# Side-chain replacements at an antibody–cupin interface

The target, a bacterial cupin, poses a problem of mixed chemistry: its binding site places aromatic and aliphatic side chains among charged groups and exposed backbone. A binder must cover the nonpolar surface while compensating the polar groups for any water they lose. The binder here is an antibody Fv, examined as a ranked series of variants. All structures and outcomes come from computation rather than measurement.

Target sequence: MNNETIIKDPSSSDTGWEFLDGSTRSAVNLRTSFVGIGTYRPGWRWSEHVGKQTGKPSENHIGYILSGSFIVKSANGEESVVGPSEAFELAPGHDAWVNGDQPCVALDFGCNEKHEL

Starting design: VH: QVQLVQSGAEVKKPGASVKVSCKASGYTFTESFMHWVRQAPGQGLEWMGYINLDVDSTKYAQNFQDRVTMTRDTSISTAYMELSRLRSDDTAVYYCARPLPGSDEQIMAYWGQGTTVTVSS VL: DIVMSQSPSSLSASVGDRVTITCKSSQSVYNNFRGGNFLAWYQQKPGKSPKLLIYWASNRASGVPDRFSGSGSGTDFTLTISSLQPEDFATYYCQQSQRGFTFGQGTKLEIK

Modelled complex:
């Protein structure tokens, strides 16, 4: 298994979370990492659609924009726009929301839960 | 306080359809999802699908994909589950269930009383 | 297609006993986006609807007594009842919501 090539399509998986606004995210687990893909509708905002539910600040996130764009706000209040073909890494405590009136399609990545250590 | 009141028991013949209703109160109807879960006599719980009551999207369990339709009527705060081409192993209690506020489609916190559907010839 | 397996299928115990019910999933139910395990526990008495006990592996639902606790992560989860009461004799189900919604087969807890 350690040398096996793993091929999965996160967008065809029936794993996922539907947000009340109809935005979605689904993900696959690879050997050591996950790959998520989300389709976020205009009006989607991390603090509203995730943070309010968990009661916790956001964690470090790594991602890549396929289409549309996000506005990202760091914990110190700095705002940036992340658009198509841009990779991003967001520090803990950030917020993010869809920029403008077009959906944002984005990948996100990270290590799987480290229960094997 | 959230209440889910389901329609009464149904007796159907194989090949028929059944439509179960679930009337919600105590919660803004369109600010939630509605799940449908069934339980055959003496058996465990089986998830059938959900409807997003706000944007009218649905997700169905693979086993029910081609036979189930979930709808809602926001004017009367009522969700519906229709199961077609019934067979005897569809005999079960059918529950509607609503998530905890703020948990999107997660955490089935509020359950209807159940609707017994009996399929017999 | 996550399969949830509960152990034991049935269990006899006395009032005051400590009871442990195990639930295993065929794949991790950890959600990396939200940072939590999407695992719930339900109690069901004969002729009644299921009642939520635990959500996100370890959070007690409102009104659930302190004697109920959930633990575990990834694929292995436990519901513990620290001191059984007469009203706790019921069937218990785990349920994952990481990939669709799948219930365990149930554990029937009976009076000894």
């Amino acid at each position: 298994m350690n040398n096996e090539t793993i091929i999965k399509d996160p967008s065809s998986s029936d794993t996922g979370w539907e947000f009340l606004d109809g935005s979605t995210r689904s993900a696959v687990n690879l050997r050591t990492s996950f790959v998520g893909i989300g389709t976020y509708r205009p009006g989607w905002r991390w603090s509203e659609h995730v943070g309010k539910q968990t009661g916790k600040p956001s964690e470090n996130h790594i991602g890549y924009i396929l289409s549309g764009s996000f506005i990202v706000k760091s914990a110190n209040g700095e705002e940036s726009v992340v658009g198509p073909s841009e990779a991003f890494e967001l520090a803990p405590g950030h917020d993010a929301w869809v920029n403008g009136d077009q959906p944002c399609v984005a990948l996100d990545f990270g290590c799987n839960e480290k229960h094997e250590l | 306080q959230v209440q889910l009141v389901q329609s009464g028991a149904e007796v159907k013949k194989p090949g028929a359809s059944v439509k179960v209703s679930c009337k919600a109160s105590g919660y803004t109807f369109t600010e939630s999802f509605m799940h449908w879960v069934r339980q055959a006599p003496g058996q465990g719980l089986e998830w059938m699908g959900y409807i997003n009551l706000d944007v009218d999207s649905t997700k169905y369990a693979q086993n029910f994909q081609d036979r189930v339709t979930m709808t809602r009527d926001t004017s009367i705060s009522t969700a519906y589950m229709e199961l077609s081409r019934l067979r005897s192993d569809d005999t079960a209690v059918y529950y509607c269930a609503r998530p905890l506020p703020g948990s999107d489609e997660q955490i089935m916190a509020y359950w209807g009383q159940g609707t017994t559907v009996t399929v017999s010839s | 297609d996550i399969v949830m397996s509960q152990s034991p299928s049935s269990l006899s115990a006395s009032v005051g006993d400590r009871v442990t019910i195990t639930c295993k999933s065929s794949q991790s139910v950890y959600n990396n986006f939200r940072g939590g395990n999407f695992l719930a526990w339900y109690q069901q008495k004969p002729g009644k609807s299921p009642k939520l006990l635990i959500y996100w592996a370890s959070n007690r639902a409102s009104g659930v007594p302190d004697r109920f606790s959930g633990s575990g992560s990834g694929t292995d989860f436990t519901l513990t009842i620290s001191s059984l009461q007469p009203e706790d004799f019921a069937t218990y189900y785990c349920q994952q919501s990481q990939r669709g919604f799948t219930f365990g087969q149930g554990t029937k807890l009976e009076i000894k």

Antibody residues are marked HC (heavy chain) or LC (light chain) and numbered sequentially along each chain; unmarked residues belong to the target. At the outset, CDR-H2 hydrogen-bonds to Glu18, CDR-H3 reaches Trp17 and Gln53, and CDR-L1 lies against a largely aromatic patch. Each trial makes one replacement in the current lead and is judged against it.

## 1. HC Tyr50Pro

HC Tyr50Pro greatly underperforms the starting design in silico. The CDR-H2 tyrosine rests against Glu18 and hydrogen-bonds to it. Proline lacks both the aromatic ring and the hydroxyl and may distort the backbone, although the variant yields no reliable pose in which to check this.

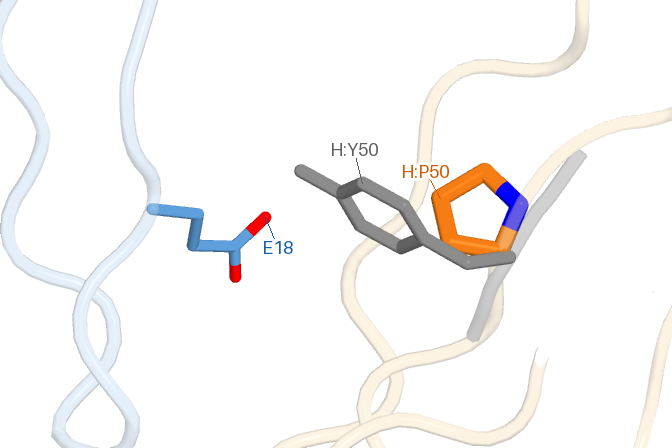
HC Tyr50Pro is laid onto the earlier pose beside Glu18, with the old side chain gray, the new one orange and the target residue blue. Only one of the repeated predictions is pictured each time, with dashes for its possible hydrogen bonds; a bond that most other predictions lack is treated as absent in the text.

## 2. LC Phe33His

LC Phe33His is predicted to diminish binding. The CDR-L1 phenylalanine nestles among Phe19, Arg25, Trp44 and Val50, whereas histidine touches only Trp17 and Arg25. A smaller, more polar ring probably suits this mostly hydrophobic patch less well.

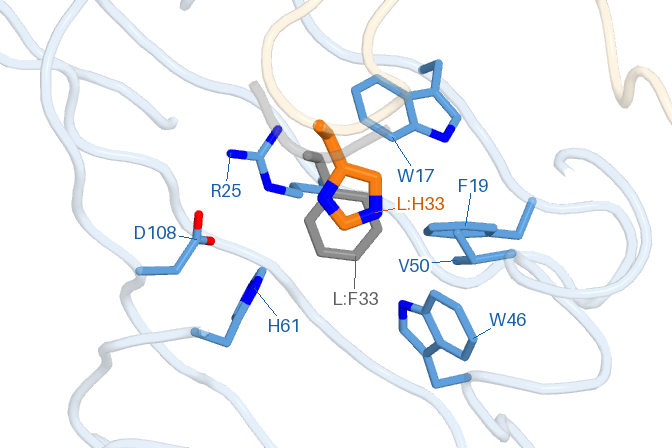
LC Phe33His is shown with target residues including Trp17, Phe19, Arg25 and Val50.

## 3. LC Gly35Arg

Predicted binding is stronger with LC Gly35Arg, and this variant becomes the current lead. Glycine makes no lasting contact, but arginine forms a salt bridge with Glu59 and a hydrogen bond from its own backbone to Lys56. LC Arg34 and LC Trp56 also gain contact with Thr54. The charge pair plausibly helps outweigh the heavy-chain contacts lost at Leu20 and the Glu18 backbone.

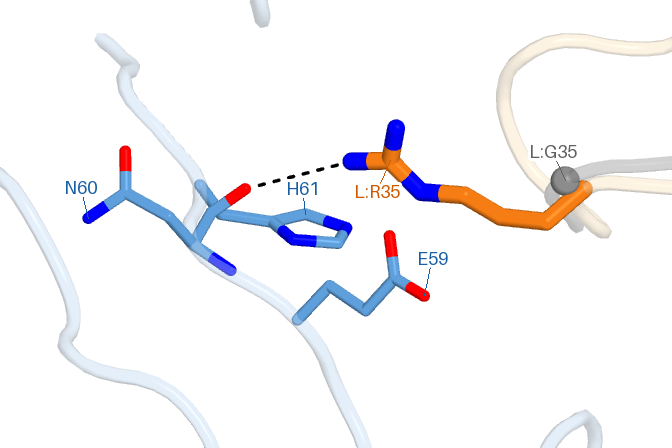
LC Gly35Arg appears with Glu59, Asn60 and His61.

## 4. HC Ser103Thr

The predicted effect of HC Ser103Thr is negative. The CDR-H3 serine only grazes Gln53, and threonine has no persistent partner, so direct contacts explain little. The branched side chain may disturb the loop and its neighbors, since LC Trp56 loses Thr54.

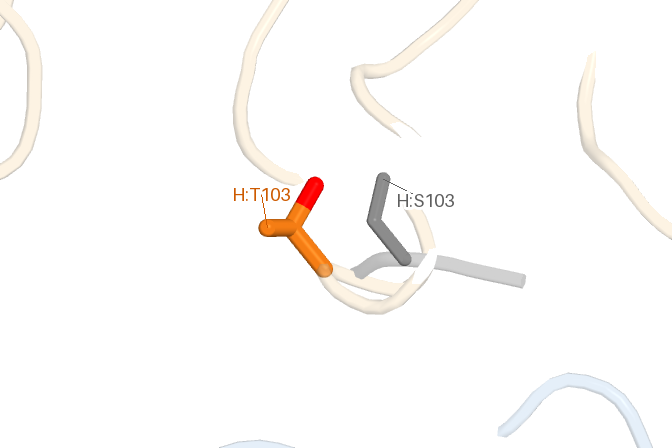
HC Ser103Thr is shown with the old binder laid onto the new pose and no target residue near enough to draw.

## 5. HC Asn52Arg

HC Asn52Arg underperforms the current lead in silico. Asparagine hydrogen-bonds to Glu18 and the Leu20 backbone. Arginine bonds to the backbone of both Phe19 and Leu20, but the hydrogen bond to Glu18 disappears, as does that from HC Ser57. Despite its complementary charge, arginine seems too long for this compact network.

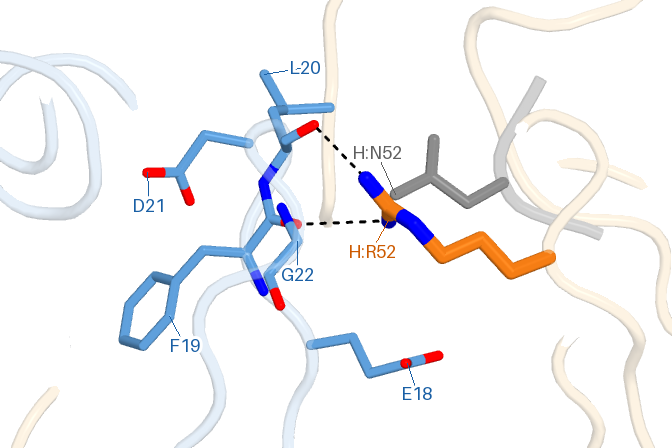
HC Asn52Arg is drawn beside the target segment from Glu18 to Gly22.

## 6. HC Asp104Arg

With HC Asp104Arg, predicted binding is much weaker. Both residues hydrogen-bond to Gln53 through their own backbone, so the contacts do not explain the loss. Reversed charge or added bulk in CDR-H3 could be responsible.

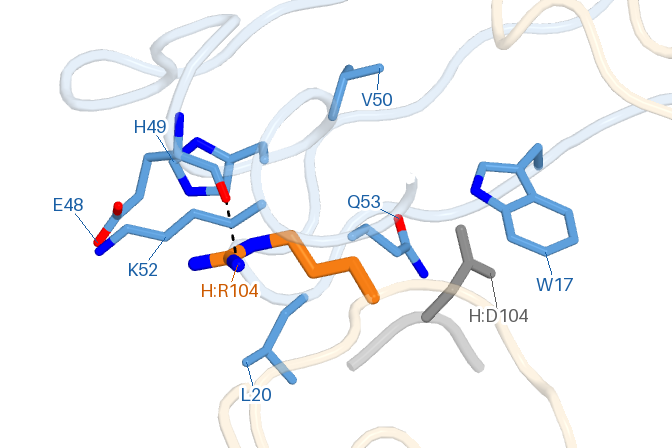
HC Asp104Arg is shown among target residues including Trp17, His49, Lys52 and Gln53.

## 7. HC Asn52Asp

HC Asn52Asp is predicted to diminish binding sharply, and no dependable pose emerges. Aspartate matches asparagine in size but lacks its side-chain hydrogen-bond donor. It would presumably give up the bonds to Glu18 and the Leu20 backbone while repelling the Glu18 carboxylate.

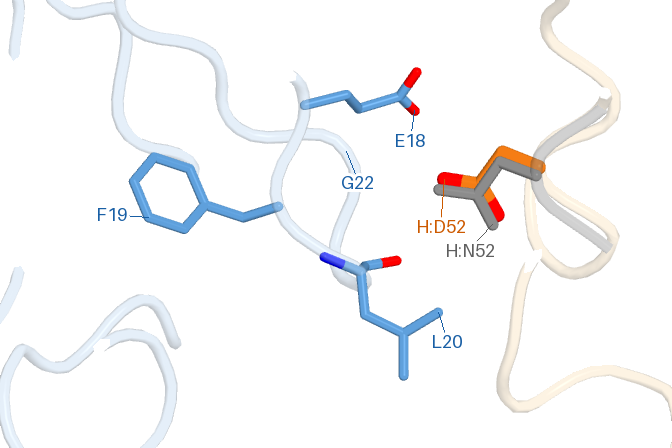
HC Asn52Asp is laid onto the earlier pose near Glu18, Phe19, Leu20 and Gly22.

## 8. HC Val55Arg

HC Val55Arg leaves predicted binding essentially unchanged and is not retained. The CDR-H2 valine touches Gly22; arginine also reaches Asp21 and Arg41 and hydrogen-bonds to the Asp21 backbone. Repulsion from the nearby positive charge of Arg41 may cancel these gains.

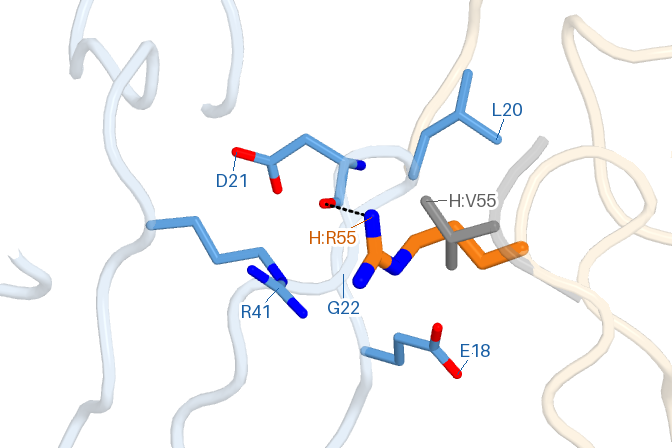
HC Val55Arg appears with Glu18, Leu20, Asp21, Gly22 and Arg41.

## 9. LC Arg34Phe

LC Arg34Phe outperforms the current lead in silico and is carried forward. Arginine lies against Trp17, Val50 and Thr54 and hydrogen-bonds to the His49 backbone. Phenylalanine keeps that packing and adds Phe19 and Gln53, while neighboring LC Phe33 gains Tyr40 and His61. Filling this largely nonpolar site with a ring appears to be worth more than the lost hydrogen bonds, to His49 here and to Lys56 from LC Arg35.

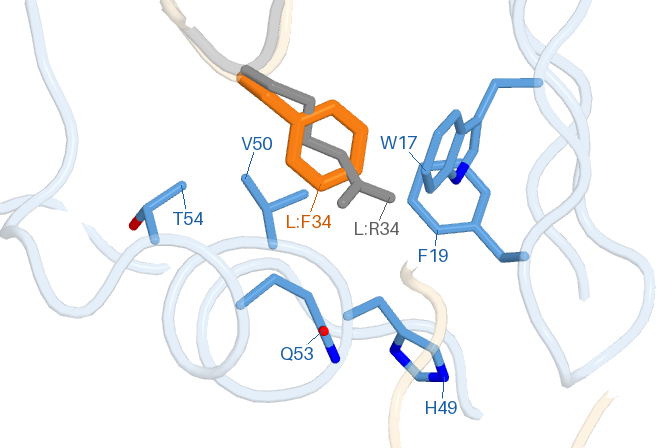
LC Arg34Phe is shown with Trp17, Phe19, His49, Val50, Gln53 and Thr54.

## 10. LC Phe34Tyr

For LC Phe34Tyr, the predicted effect is negative. Tyrosine adds hydrogen bonds to Trp17 and the His49 backbone but loses contact with Phe19. Accommodating the hydroxyl may shift the ring, and the new bonds may not repay the cost of removing it from water.

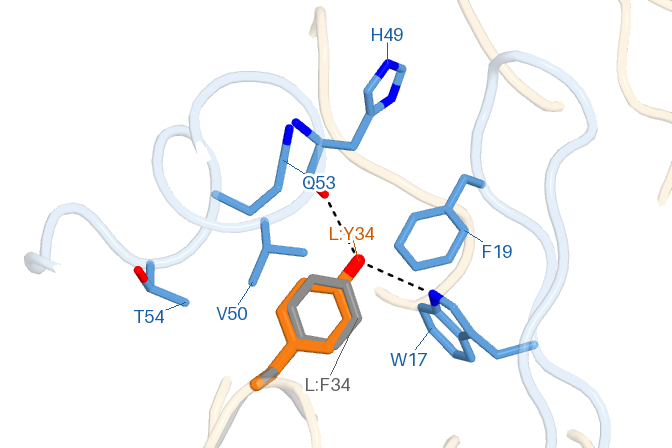
LC Phe34Tyr is drawn among target residues including Trp17, Phe19 and His49.

## 11. HC Asp104Leu

HC Asp104Leu gives weaker predicted binding. In the current lead, aspartate touches Phe19, Leu20 and Gln53, hydrogen-bonds to the Leu20 backbone, and bonds to Gln53 through its own backbone. Leucine retains only the packing against Gln53, suggesting that a nonpolar group of similar shape cannot stand in for the carboxylate.

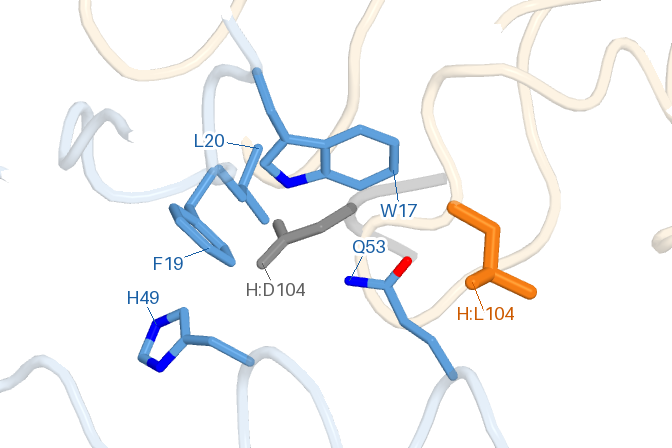
HC Asp104Leu appears with Trp17, Phe19, Leu20, His49 and Gln53.

## 12. LC Gly100His

The predicted effect of LC Gly100His is neutral, so glycine stays. Either residue at this CDR-L3 position merely brushes Asp14. HC Asp104 gains packing and a hydrogen bond with His49, without evident net benefit.

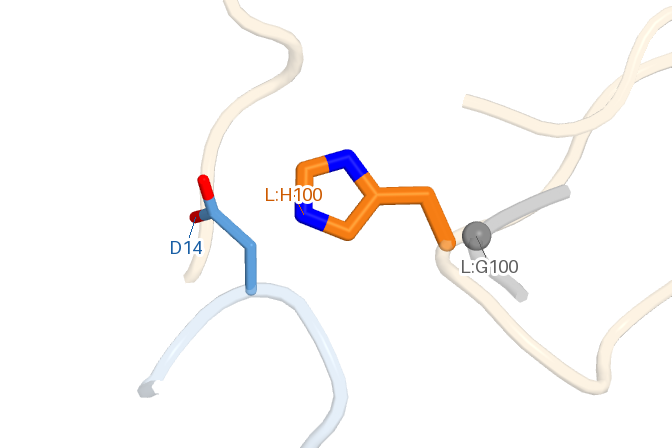
LC Gly100His is shown beside Asp14.

## 13. HC Pro99Thr

HC Pro99Thr is predicted to boost binding and joins the current lead. Neither residue contacts the target consistently, so the effect is probably indirect, with removal of the rigid proline letting CDR-H3 settle differently. HC Asp104 gains a hydrogen bond to His49, and LC Arg35 bonds to the backbone of Pro57 instead of Asn60, while HC Phe33 loses Phe19 and LC Phe33 loses His61. The His49 bond also appears in the neutral trial 12, so it is unlikely to be the whole explanation.

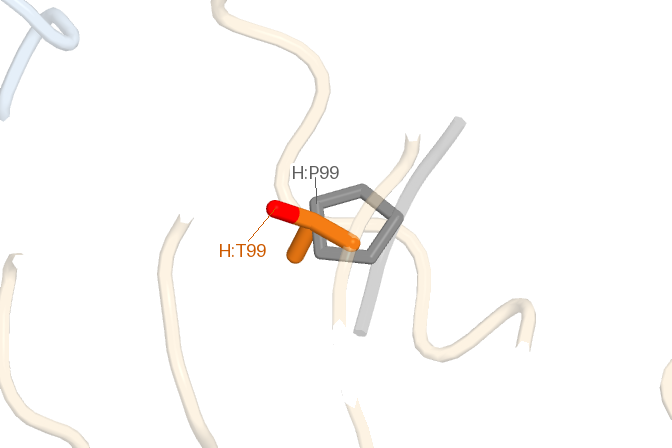
HC Pro99Thr is shown with no target residue close enough to draw.

## 14. LC Trp56Gln

LC Trp56Gln underperforms in silico. The CDR-L2 tryptophan covers Gln53 and Thr54 on a target helix, which glutamine scarcely reaches. Losing the broad indole surface is the likely cause, and HC Asp104 also loses its contacts with Phe19 and the Leu20 backbone.

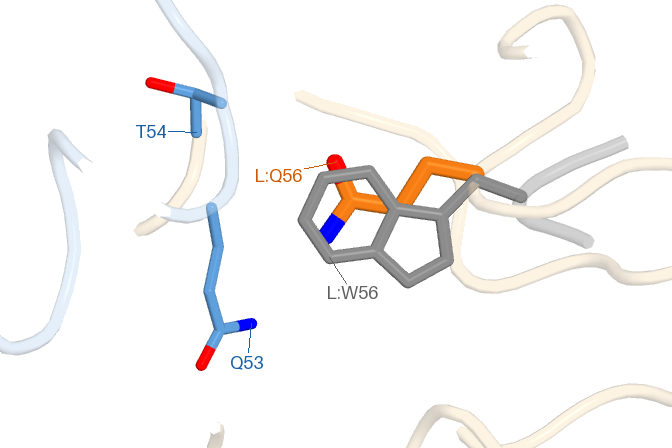
LC Trp56Gln is drawn with Gln53 and Thr54.

## 15. HC Ser103Gly

Predicted binding is weaker with HC Ser103Gly. Serine only skims Leu20 and Gln53, while glycine makes a backbone-to-backbone hydrogen bond with Leu20. However, adjacent HC Asp104 loses its bonds to His49 and the Leu20 backbone. Together with trial 4, this suggests that serine supports a loop shape that neither a branched nor a more flexible residue preserves.

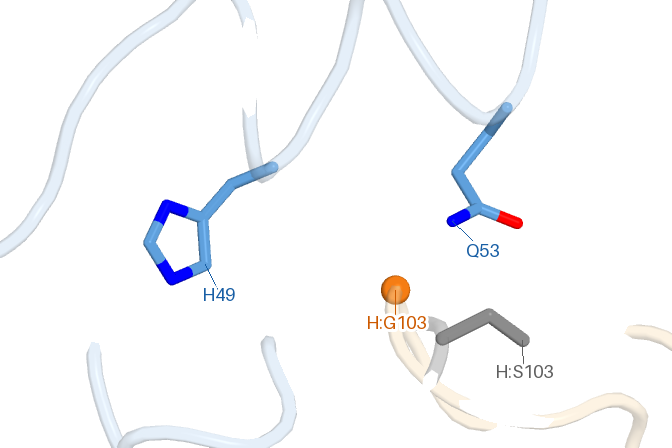
HC Ser103Gly appears with His49 and Gln53.

## 16. LC Phe34Met

LC Phe34Met is predicted to diminish binding. Methionine keeps contact with Trp17, Val50, Gln53 and Thr54 but misses Phe19, as arginine and tyrosine do. That pattern suggests that the advantage of phenylalanine lies in its aromatic contact with Phe19.

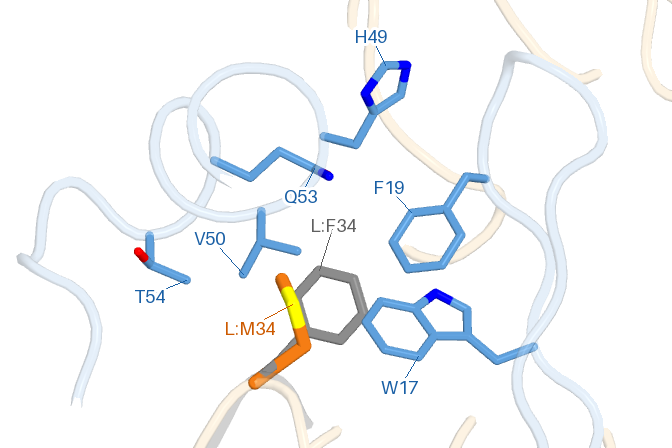
LC Phe34Met is shown among target residues including Trp17, Phe19 and Val50.

## The resulting design and the target's preferences

The best design overall carries LC Gly35Arg + LC Arg34Phe + HC Pro99Thr. It far outperforms the starting design in silico, and its interface is modelled with confidence.

Final design: VH: QVQLVQSGAEVKKPGASVKVSCKASGYTFTESFMHWVRQAPGQGLEWMGYINLDVDSTKYAQNFQDRVTMTRDTSISTAYMELSRLRSDDTAVYYCARTLPGSDEQIMAYWGQGTTVTVSS VL: DIVMSQSPSSLSASVGDRVTITCKSSQSVYNNFFRGNFLAWYQQKPGKSPKLLIYWASNRASGVPDRFSGSGSGTDFTLTISSLQPEDFATYYCQQSQRGFTFGQGTKLEIK

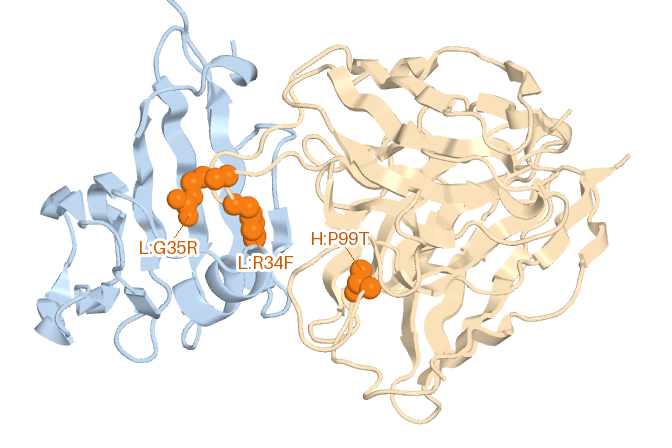
The whole final complex shows the target in pale blue, the binder in pale orange and the side chains that differ from the start as orange spheres.

On the light chain, the predictions favor aromatic packing with a charge pair alongside. LC Phe33 and LC Phe34 together cover Trp17, Phe19, Tyr40, Trp44 and Val50, LC Trp56 lies across Gln53 and Thr54, and LC Arg35 pairs with Glu59.

On the heavy chain, they favor closely fitted polar groups. HC Tyr50, HC Asn52 and HC Ser57 supply hydrogen bonds to Glu18, and the short, acidic HC Asp104 engages His49 and the Leu20 backbone. HC Thr99 and HC Ser103 are preferred despite little or no target contact, probably for their influence on loop shape.

The predictions weigh most heavily against proline at HC 50, an acid at HC 52 and arginine at HC 104. They also disfavor more polar or more flexible substitutes for the aromatic residues at LC 33, LC 34 and LC 56, even where a substitute adds hydrogen bonds.